# A nanobody against a strand and helix surface of 1,4-dihydroxy-2-naphthoyl-CoA hydrolase

A surface that mixes aliphatic side chains with glutamates and exposed backbone poses a double problem: a binder must cover the nonpolar groups while leaving the polar ones either hydrated or hydrogen-bonded. Such a site lies across a strand and neighboring helices of the target, a 1,4-dihydroxy-2-naphthoyl-CoA hydrolase of menaquinone biosynthesis from Actinomycetota. All structures here are computed rather than measured, and every effect on binding is a prediction drawn from them.

Target sequence: MLRTAGTLVERMGIELVEAAPERLVATMPVAGNTQPYGLLHGGASVVLAETLGSVGAALHAGPDRVAVGVDVNATHHRAVREGTVTGTAEPLHLGRTTASYQVVVTDEAGRRVCTARITSQLRDAPPR

Starting nanobody (VHH), numbered sequentially rather than by an antibody scheme: QVQLQESGGGLVQPGGSLRLSCIASGRTSSIAYVGWFRQVPGKERTFVSGINWNRGSAYYVNSVKGRFTISRDRAKNTVYLQMNSLKPEDTAVYYCAAFDLAASRFYWGQGTQVTVSS

The predicted pose of the binder on its target:
Amino acid sequence: MLRTAGTLVERMGIELVEAAPERLVATMPVAGNTQPYGLLHGGASVVLAETLGSVGAALHAGPDRVAVGVDVNATHHRAVREGTVTGTAEPLHLGRTTASYQVVVTDEAGRRVCTARITSQLRDAPPR
Amino acid sequence: QVQLQESGGGLVQPGGSLRLSCIASGRTSSIAYVGWFRQVPGKERTFVSGINWNRGSAYYVNSVKGRFTISRDRAKNTVYLQMNSLKPEDTAVYYCAAFDLAASRFYWGQGTQVTVSS
């Protein structure tokens, strides 16, 4: 019962809702992910975005390659105090050696909270 | 290390049904998401359906919504895809894939052939 306890995704309450190379969606609660003044920590938005970009790149990589994150860029637009935020990822580029996703984090009213770009390098998978 | 084995494919007439199974073995404790994908020779693999392992929430591509149902049995480490009202365009090799949080990667099965033909 403790096998997944302690992972960052688990500790932050990130839940994957949709997962396809062309579109990924996940949610994350504000509670438990706040900065000292009680607002959603900007870094938490980055973790949500990185998770979505990494899953998308891994789906694109397929069985013979692995995706390794190489760049994260994020801009924070709006504070959030409570509720749940939603990350939505769509591809900017799905190539043989690189995959890039844009992730938009929105609040419950659909307002833009964070915009991120996640880039991964695709490498041959090690033998099983 | 996670191993996945698909089964349940076969030849069926249009309008027919098949149920695919995907049994996971090995280190399955950090699997977060399992999906079904399909591939026609010469084309890219495309997403069909997925399920959140812990919550059981299901997602479907529009072309199969209402015809396919994904489910999971956590006790058996198995994911199912019930495919009803099958059409010739559903013909493909079907793969299951599991996302392992600890490894930060998908593990893929070897595939099972589904052929829908008169």

In the starting model, binder residues Tyr33 of CDR1 and Asn52, Arg55 and Tyr59 of CDR2 line the target strand from Glu15 to Ala19. From CDR3, Leu101 meets target Val9, while Phe99 and Phe106 rest on the target helix bearing Val55, Ala58 and Leu59. The binder's framework contributes Phe37, Arg45, Phe47 and Trp108.

## CDR3 at the target helix

Trial 1 puts leucine in place of binder Ser30 and leucine in place of Phe106, and the pair is predicted to be beneficial. Position 30 gives up a marginal contact with target Thr4. Leu106 keeps target Ala58 and Leu59 but releases Val55, and as the pose shifts, binder Phe99 gains target Leu16, Ala19 and Leu59. The smaller residue may let this neighboring ring settle onto the nonpolar surface. Both substitutions are carried forward.

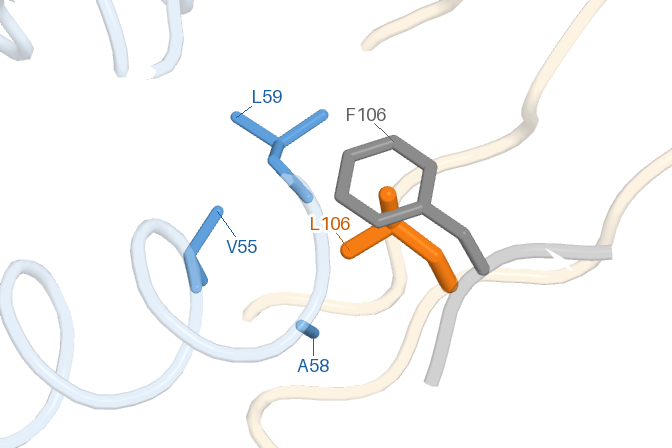
Leucine (orange) in place of binder Phe106 (gray), with target Val55, Ala58 and Leu59 in blue. Throughout, dashed lines are the polar contacts of just the one model drawn; the text counts only contacts that most of the models share.

In trial 2, tyrosine in place of binder Leu106 ranks worse than the best design so far. The tyrosine touches target Leu59 but not Ala58, and binder Phe99 loses target Ala19 and Leu59. The shifted pose adds contacts elsewhere, including a hydrogen bond from binder Tyr59 to target Glu22, which apparently do not compensate.

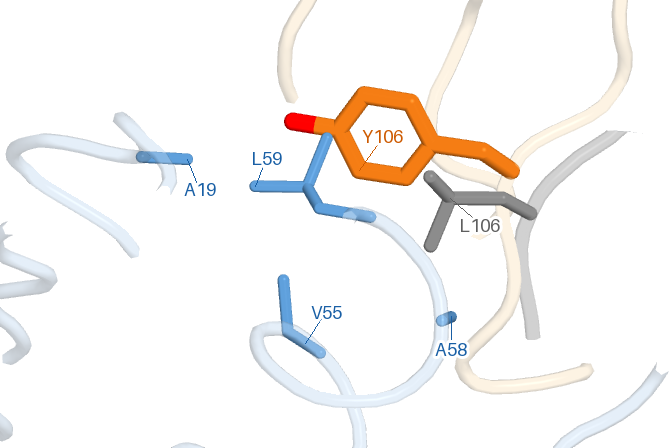
Tyrosine in place of binder Leu106, with target Ala19, Val55, Ala58 and Leu59.

## The target strand and its border with the helix

Trial 3 combines glutamate in place of binder Tyr33 with alanine in place of Arg55, and is far inferior by the score. Previously the tyrosine lay against target Leu16 and the arginine formed a salt bridge with target Glu15. The variant cannot be placed reliably, so its contacts are unknown. Adding negative charge and removing positive charge beside an acidic strand are both plausible costs.

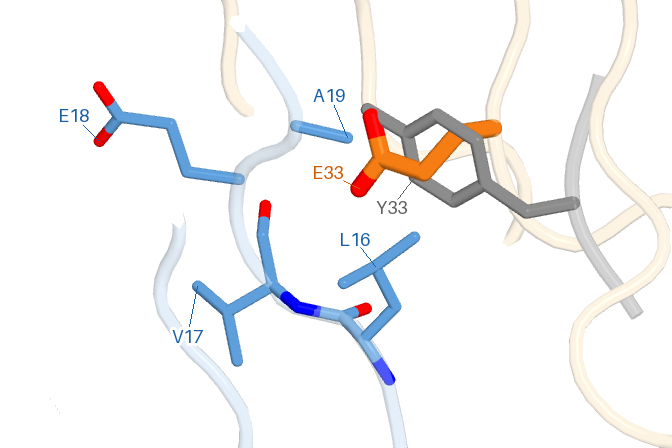
Glutamate in place of binder Tyr33, with target Leu16, Val17, Glu18 and Ala19.

Serine in place of binder Asn54, in trial 4, is predicted to be deleterious. Neither residue holds a persistent contact with the target. The pose moves, but the contacts do not explain the result.

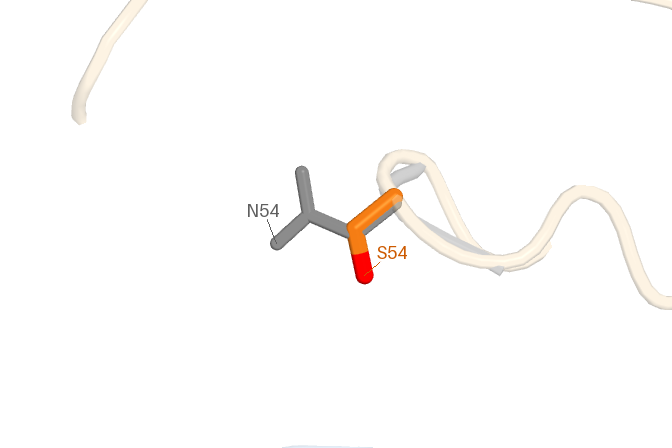
Serine in place of binder Asn54, with the old binder laid onto the new pose and no target residue near enough to draw.

Trial 5, with isoleucine in place of binder Tyr59 and tryptophan in place of Phe99, ranks worse. Isoleucine cannot supply the tyrosine's hydrogen bond to target Glu18 and lies against Leu16 and Val17 instead. The tryptophan keeps target Leu16 and Val55 but trades Ala19 and Leu59 for Thr51. Either change could outweigh the hydrogen bond that binder Asn54 gains with target Glu10 in the shifted pose.

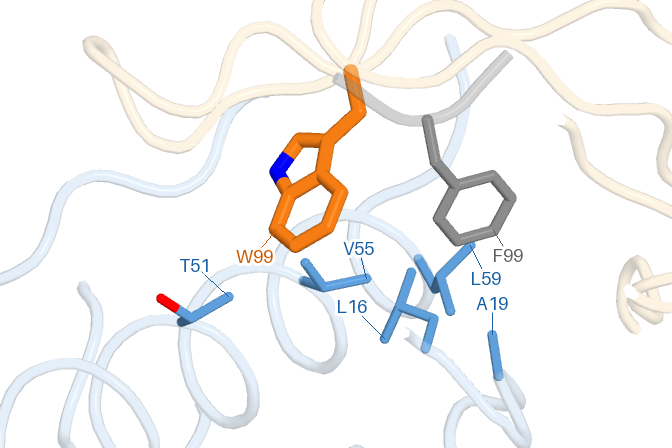
Tryptophan in place of binder Phe99, with target Leu16, Ala19, Thr51, Val55 and Leu59.

Trial 6 puts phenylalanine back in place of binder Leu106 and is inferior by the score. The ring regains target Val55, but the pose shifts, binder Phe99 loses target Ala19 and Leu59, and binder Leu101 loses target Leu16. Because the binder retains Leu30, this reversal isolates position 106, where leucine is preferred to phenylalanine, perhaps for the packing it allows its neighbors.

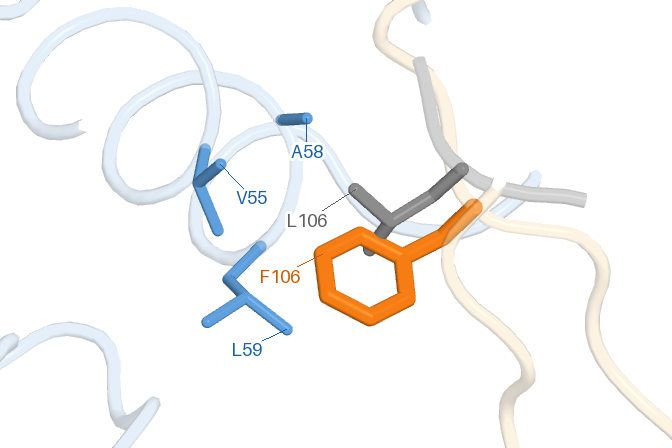
Phenylalanine in place of binder Leu106, with target Val55, Ala58 and Leu59.

With isoleucine in place of binder Tyr33, trial 7 ranks far better. The tyrosine touched target Leu16, whereas the isoleucine also reaches Ala19. The pose adjusts so that binder Asn52 gains a hydrogen bond to the backbone of target Val17, and binder Phe37 and Phe47 meet target Pro21. Some packing is lost, including that of binder Arg55 on target Glu15. A compact aliphatic residue probably lets the surrounding surface fit the strand more closely. Ile33 is retained.

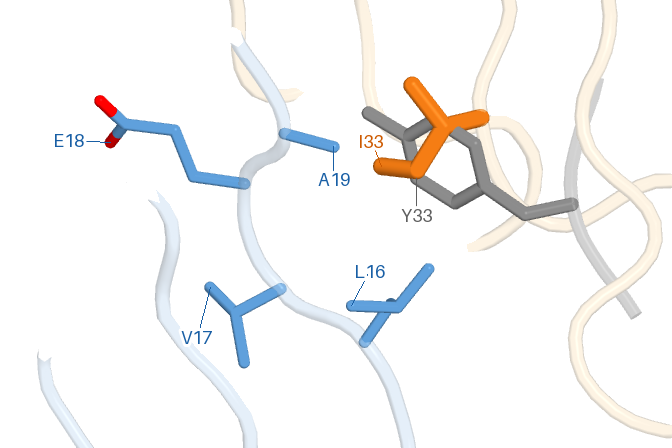
Isoleucine in place of binder Tyr33, with target Leu16, Val17, Glu18 and Ala19.

## CDR3 and the nonpolar surface around target Leu16

Trial 8 introduces glycine in place of binder Asn52, histidine in place of Tyr59 and arginine in place of Leu101, a set predicted to be strongly deleterious. No dependable model of the complex emerges. Beforehand, Asn52 hydrogen-bonded to the target backbone at Leu16 and Val17, Tyr59 did so at Ala19, and Leu101 sat among target Val9, Ile14, Glu15 and Leu16. Lost backbone pairing and a charge in a largely nonpolar patch could each contribute.

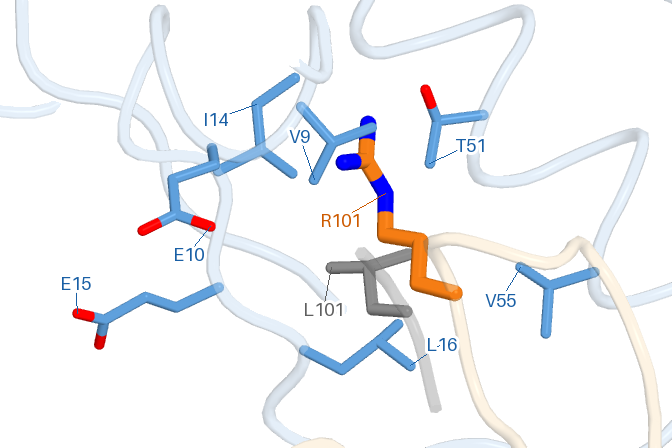
Arginine in place of binder Leu101, laid onto the earlier design's pose, with target residues including Val9, Ile14 and Leu16.

In trial 9, phenylalanine in place of binder Leu101 ranks far worse. The ring keeps all of the leucine's partners and adds target Thr51, so lost contacts cannot be the explanation. A broad, rigid ring may fit this space less comfortably than an aliphatic chain, even while touching more of it.

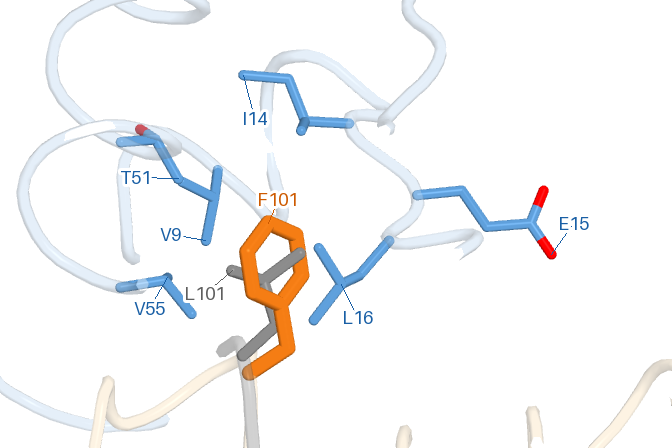
Phenylalanine in place of binder Leu101, with target Val9, Ile14, Glu15, Leu16, Thr51 and Val55.

Asparagine in place of binder Arg105 is predicted to be neutral in trial 10. The arginine lay near the like charge of target Arg128, and the asparagine has no lasting partner. Any repulsion relieved seems unimportant, and the design keeps Arg105.

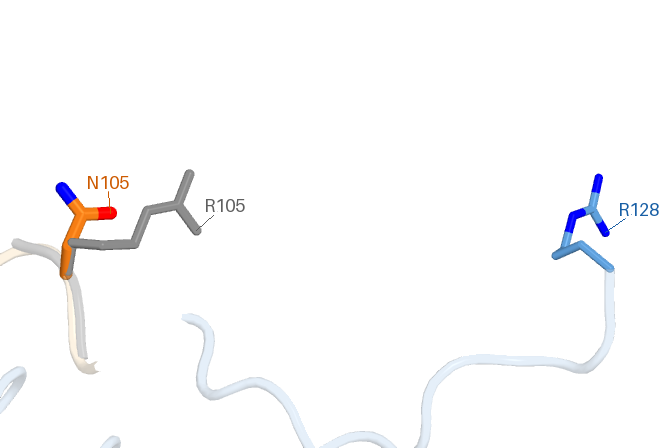
Asparagine in place of binder Arg105, with target Arg128.

Trial 11 pairs phenylalanine in place of binder Leu101 with lysine in place of Leu106 and is far inferior by the score. The ring again reaches target Thr51. The lysine leaves target Leu59 and hydrogen-bonds to the backbone of Ala58, Gly62 and Arg65. In the altered pose, binder Asn52 loses its bond to target Val17, and binder Phe99 exchanges target Leu16 and Val55 for Leu59. The new hydrogen bonds do not rescue the Phe101 design, though the lysine's own effect is unresolved.

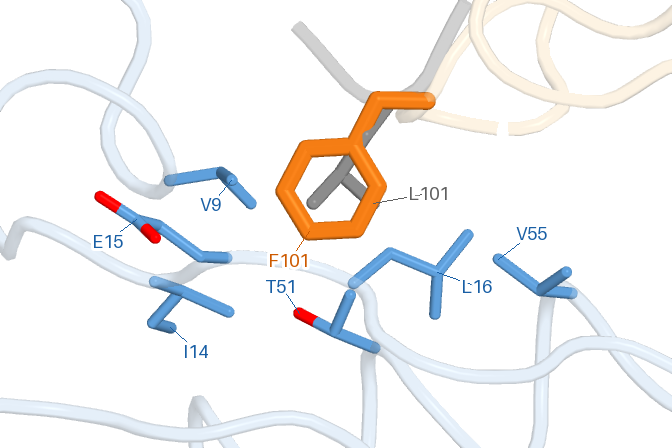
Phenylalanine in place of binder Leu101 in trial 11, with target residues including Val9, Leu16 and Thr51.

Trial 12 puts valine in place of binder Ile33, methionine in place of Leu101 and tryptophan in place of Leu106, and the result is superior by the score. Val33 keeps target Leu16 but not Ala19, and Met101 keeps target Val9 and Leu16 but not Ile14 or Glu15. Trp106 extends the leucine's coverage of target Ala58 and Leu59 to Ala19 and Val55, and hydrogen-bonds to the Val55 backbone. Binder Ala32 and Trp108 also gain target Leu16 and Leu59, respectively. An indole offers both a wide nonpolar face and a donor, which may explain why it is accommodated where phenylalanine and tyrosine were disfavored. The gain belongs to the combination, however, and all three substitutions are carried forward.

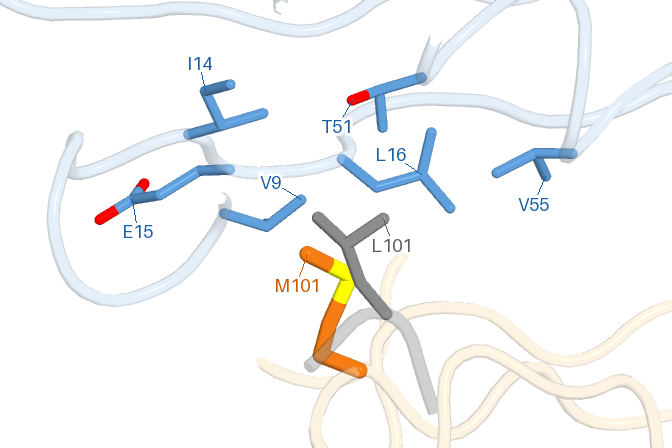
Methionine in place of binder Leu101, with target Val9, Ile14, Glu15, Leu16, Thr51 and Val55.

With alanine in place of binder Val33 and leucine in place of Phe99, trial 13 ranks about level with the best design so far. The alanine only grazes target Leu16, while the leucine preserves the ring's contacts with target Leu16 and Val55. Binder Met101 and Ser104 gain target Thr51 and Ser54, respectively, possibly offsetting the lost bulk. Neither substitution is kept.

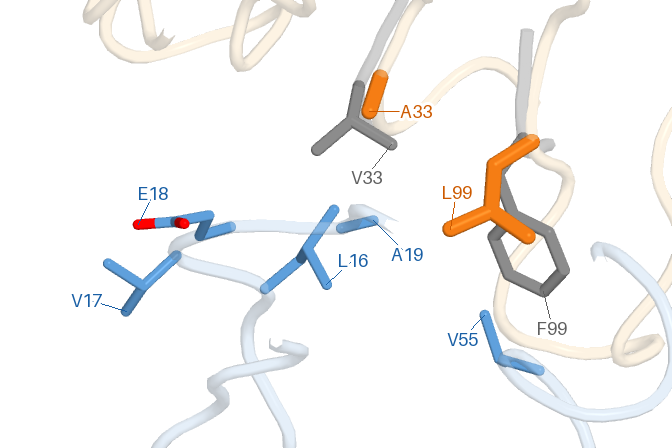
Leucine in place of binder Phe99 and alanine in place of Val33, with target Leu16 through Ala19 and Val55.

## The three CDRs across strand and helix

Trial 14 has isoleucine in place of binder Val33, histidine in place of Tyr59 and isoleucine in place of Met101, and is predicted to be deleterious. Ile33 adds target Glu18 and Ala19. His59 hydrogen-bonds to target Glu18 but lacks the tyrosine's bond to the Ala19 backbone, and binder Ile101 and Ala32 no longer touch target Leu16. Either the lost backbone bond or the thinner cover over Leu16 could be responsible.

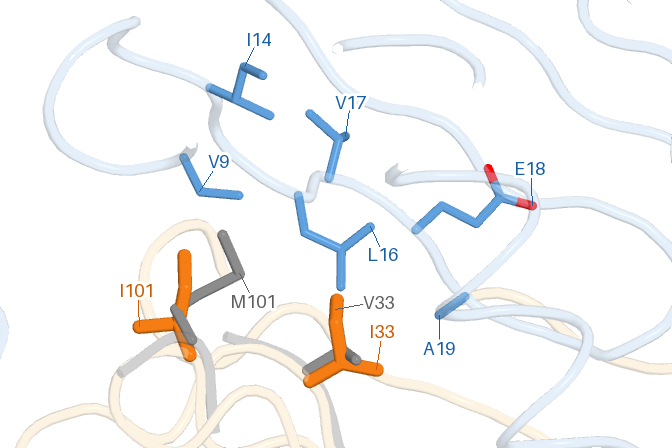
Isoleucine in place of both binder Val33 and Met101, with target Val9, Ile14 and Leu16 through Ala19.

In trial 15, alanine in place of binder Phe99 is predicted to be neutral. The alanine loses target Val55 and scarcely reaches Leu16, but binder Met101 spreads onto target Ile14, Glu15 and Thr51. The ring thus appears dispensable in this background, perhaps because the flexible methionine adapts and binder Trp106 already covers the helix. The design keeps Phe99.

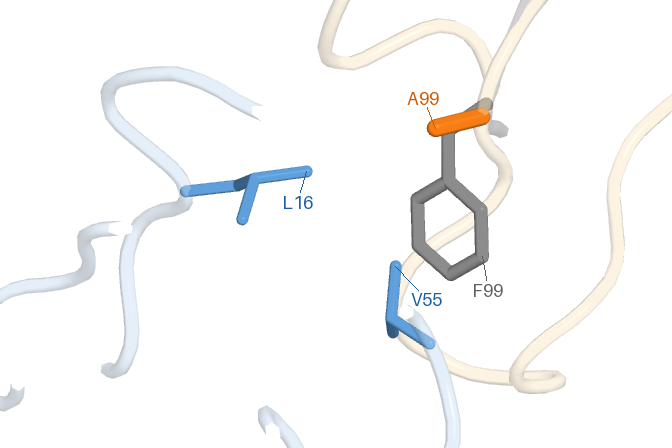
Alanine in place of binder Phe99, with target Leu16 and Val55.

Trial 16 combines isoleucine in place of binder Val33, valine in place of Arg55 and phenylalanine in place of Tyr59, and ranks far worse. The nanobody adopts a different pose. Position 33 still meets target Leu16, but position 55 leaves target Val17 and only brushes Glu15. Phe59 lies on target Leu16, Val17 and Ala19 without the backbone hydrogen bond. The missing hydroxyl may matter, although its effect is not isolated.

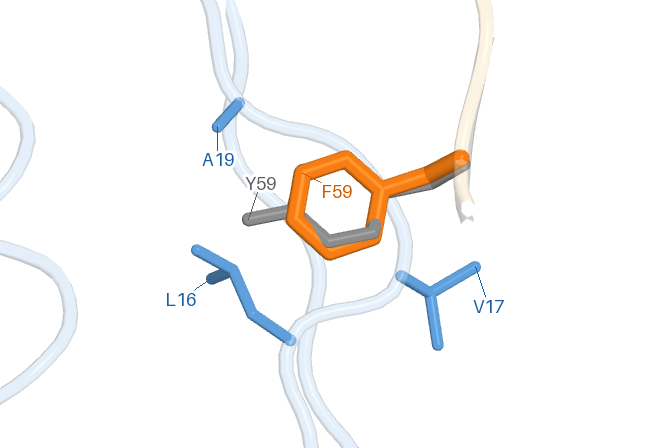
Phenylalanine in place of binder Tyr59, with the old binder laid onto the new pose beside target Leu16, Val17 and Ala19.

Tyrosine in place of binder Asn52, proline in place of Arg55 and tyrosine in place of Trp106 make trial 17 far inferior by the score. The binder sits differently: Tyr52 rests on target Ala20 and Pro21 without the asparagine's backbone bonds, and Pro55 exchanges target Val17 for a faint contact with Glu18. Tyr106 leaves the helix for target Gly62 and Pro63. Disturbing the strand and helix contacts together plausibly removes what held the earlier orientation.

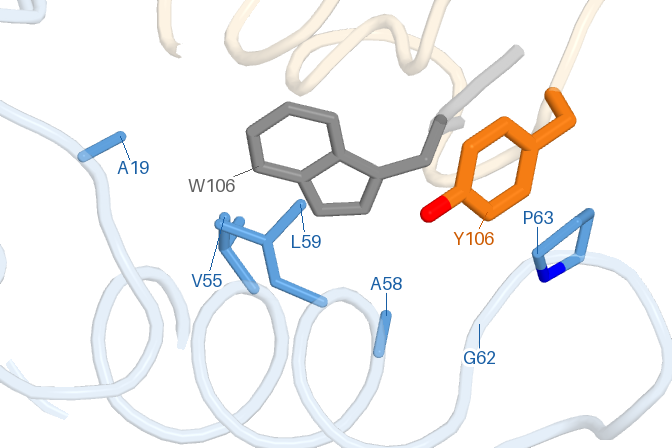
Tyrosine in place of binder Trp106, with target Ala19, Val55, Ala58, Leu59, Gly62 and Pro63.

Trial 18 puts methionine in place of binder Ala32, isoleucine in place of Val33 and asparagine in place of Tyr59, and is predicted to be strongly deleterious. Despite its length, Met32 only skims target Glu15 and Leu16, whereas the alanine sat against Leu16. Ile33 adds target Glu18 and Ala19. Asn59 keeps target Glu18 but loses both packing and hydrogen bonding at Ala19, probably because it is too short. The cost cannot be assigned to one substitution.

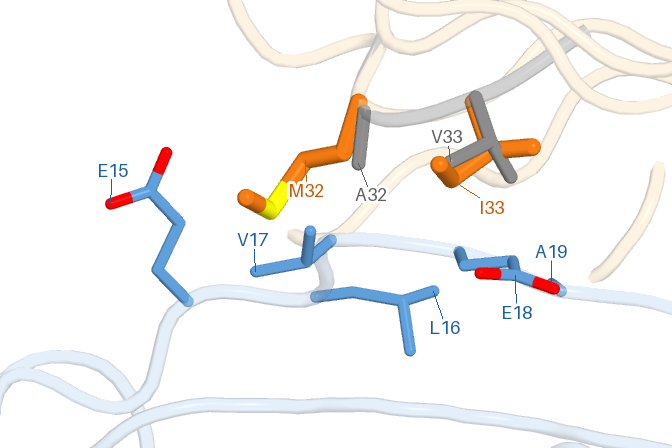
Isoleucine in place of binder Val33 and methionine in place of Ala32, with target Glu15 through Ala19.

## The interface as a whole

The best design overall is that of trial 12, which ranks far better than the start and has a confidently predicted interface. It differs from the starting nanobody by Leu30, Val33, Met101 and Trp106.

Final sequence: QVQLQESGGGLVQPGGSLRLSCIASGRTSLIAVVGWFRQVPGKERTFVSGINWNRGSAYYVNSVKGRFTISRDRAKNTVYLQMNSLKPEDTAVYYCAAFDMAASRWYWGQGTQVTVSS

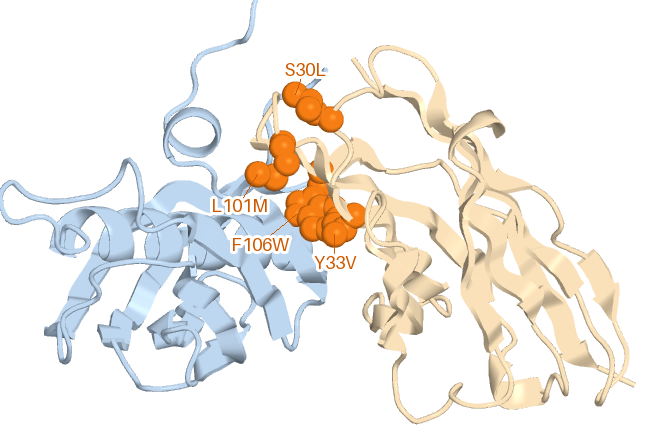
The final complex, with the target pale blue, the binder pale orange and side chains that differ from the start as orange spheres.

Along the target strand, the predictions favor a compact aliphatic residue at binder position 33, against target Leu16. They also favor keeping binder Asn52 and Tyr59, which hydrogen-bond to the strand's backbone. Every variant altering either ranks worse, though always alongside other substitutions.

Over target Val9 and Leu16, binder position 101 is best served by leucine or methionine. At the helix, binder position 106 favors leucine over phenylalanine or tyrosine, while the best combination uses tryptophan to span strand and helix and bond to the backbone of target Val55. Binder framework residues Phe37, Arg45, Phe47 and Trp108 extend the interface around target Pro21, Leu59 and Pro63, although their importance is untested. Binder position 105 tolerates asparagine, and position 99 tolerates smaller residues in the final background.

The predictions argue against tyrosine at binder position 33, phenylalanine at 101 and, for unclear reasons, serine at 54. Less directly, they disfavor charge at 33 or 101 and the loss of the backbone hydrogen bonds. Overall, they favor nonpolar side chains that fit together beside a hydrogen-bonded strand over those that merely touch more of the target.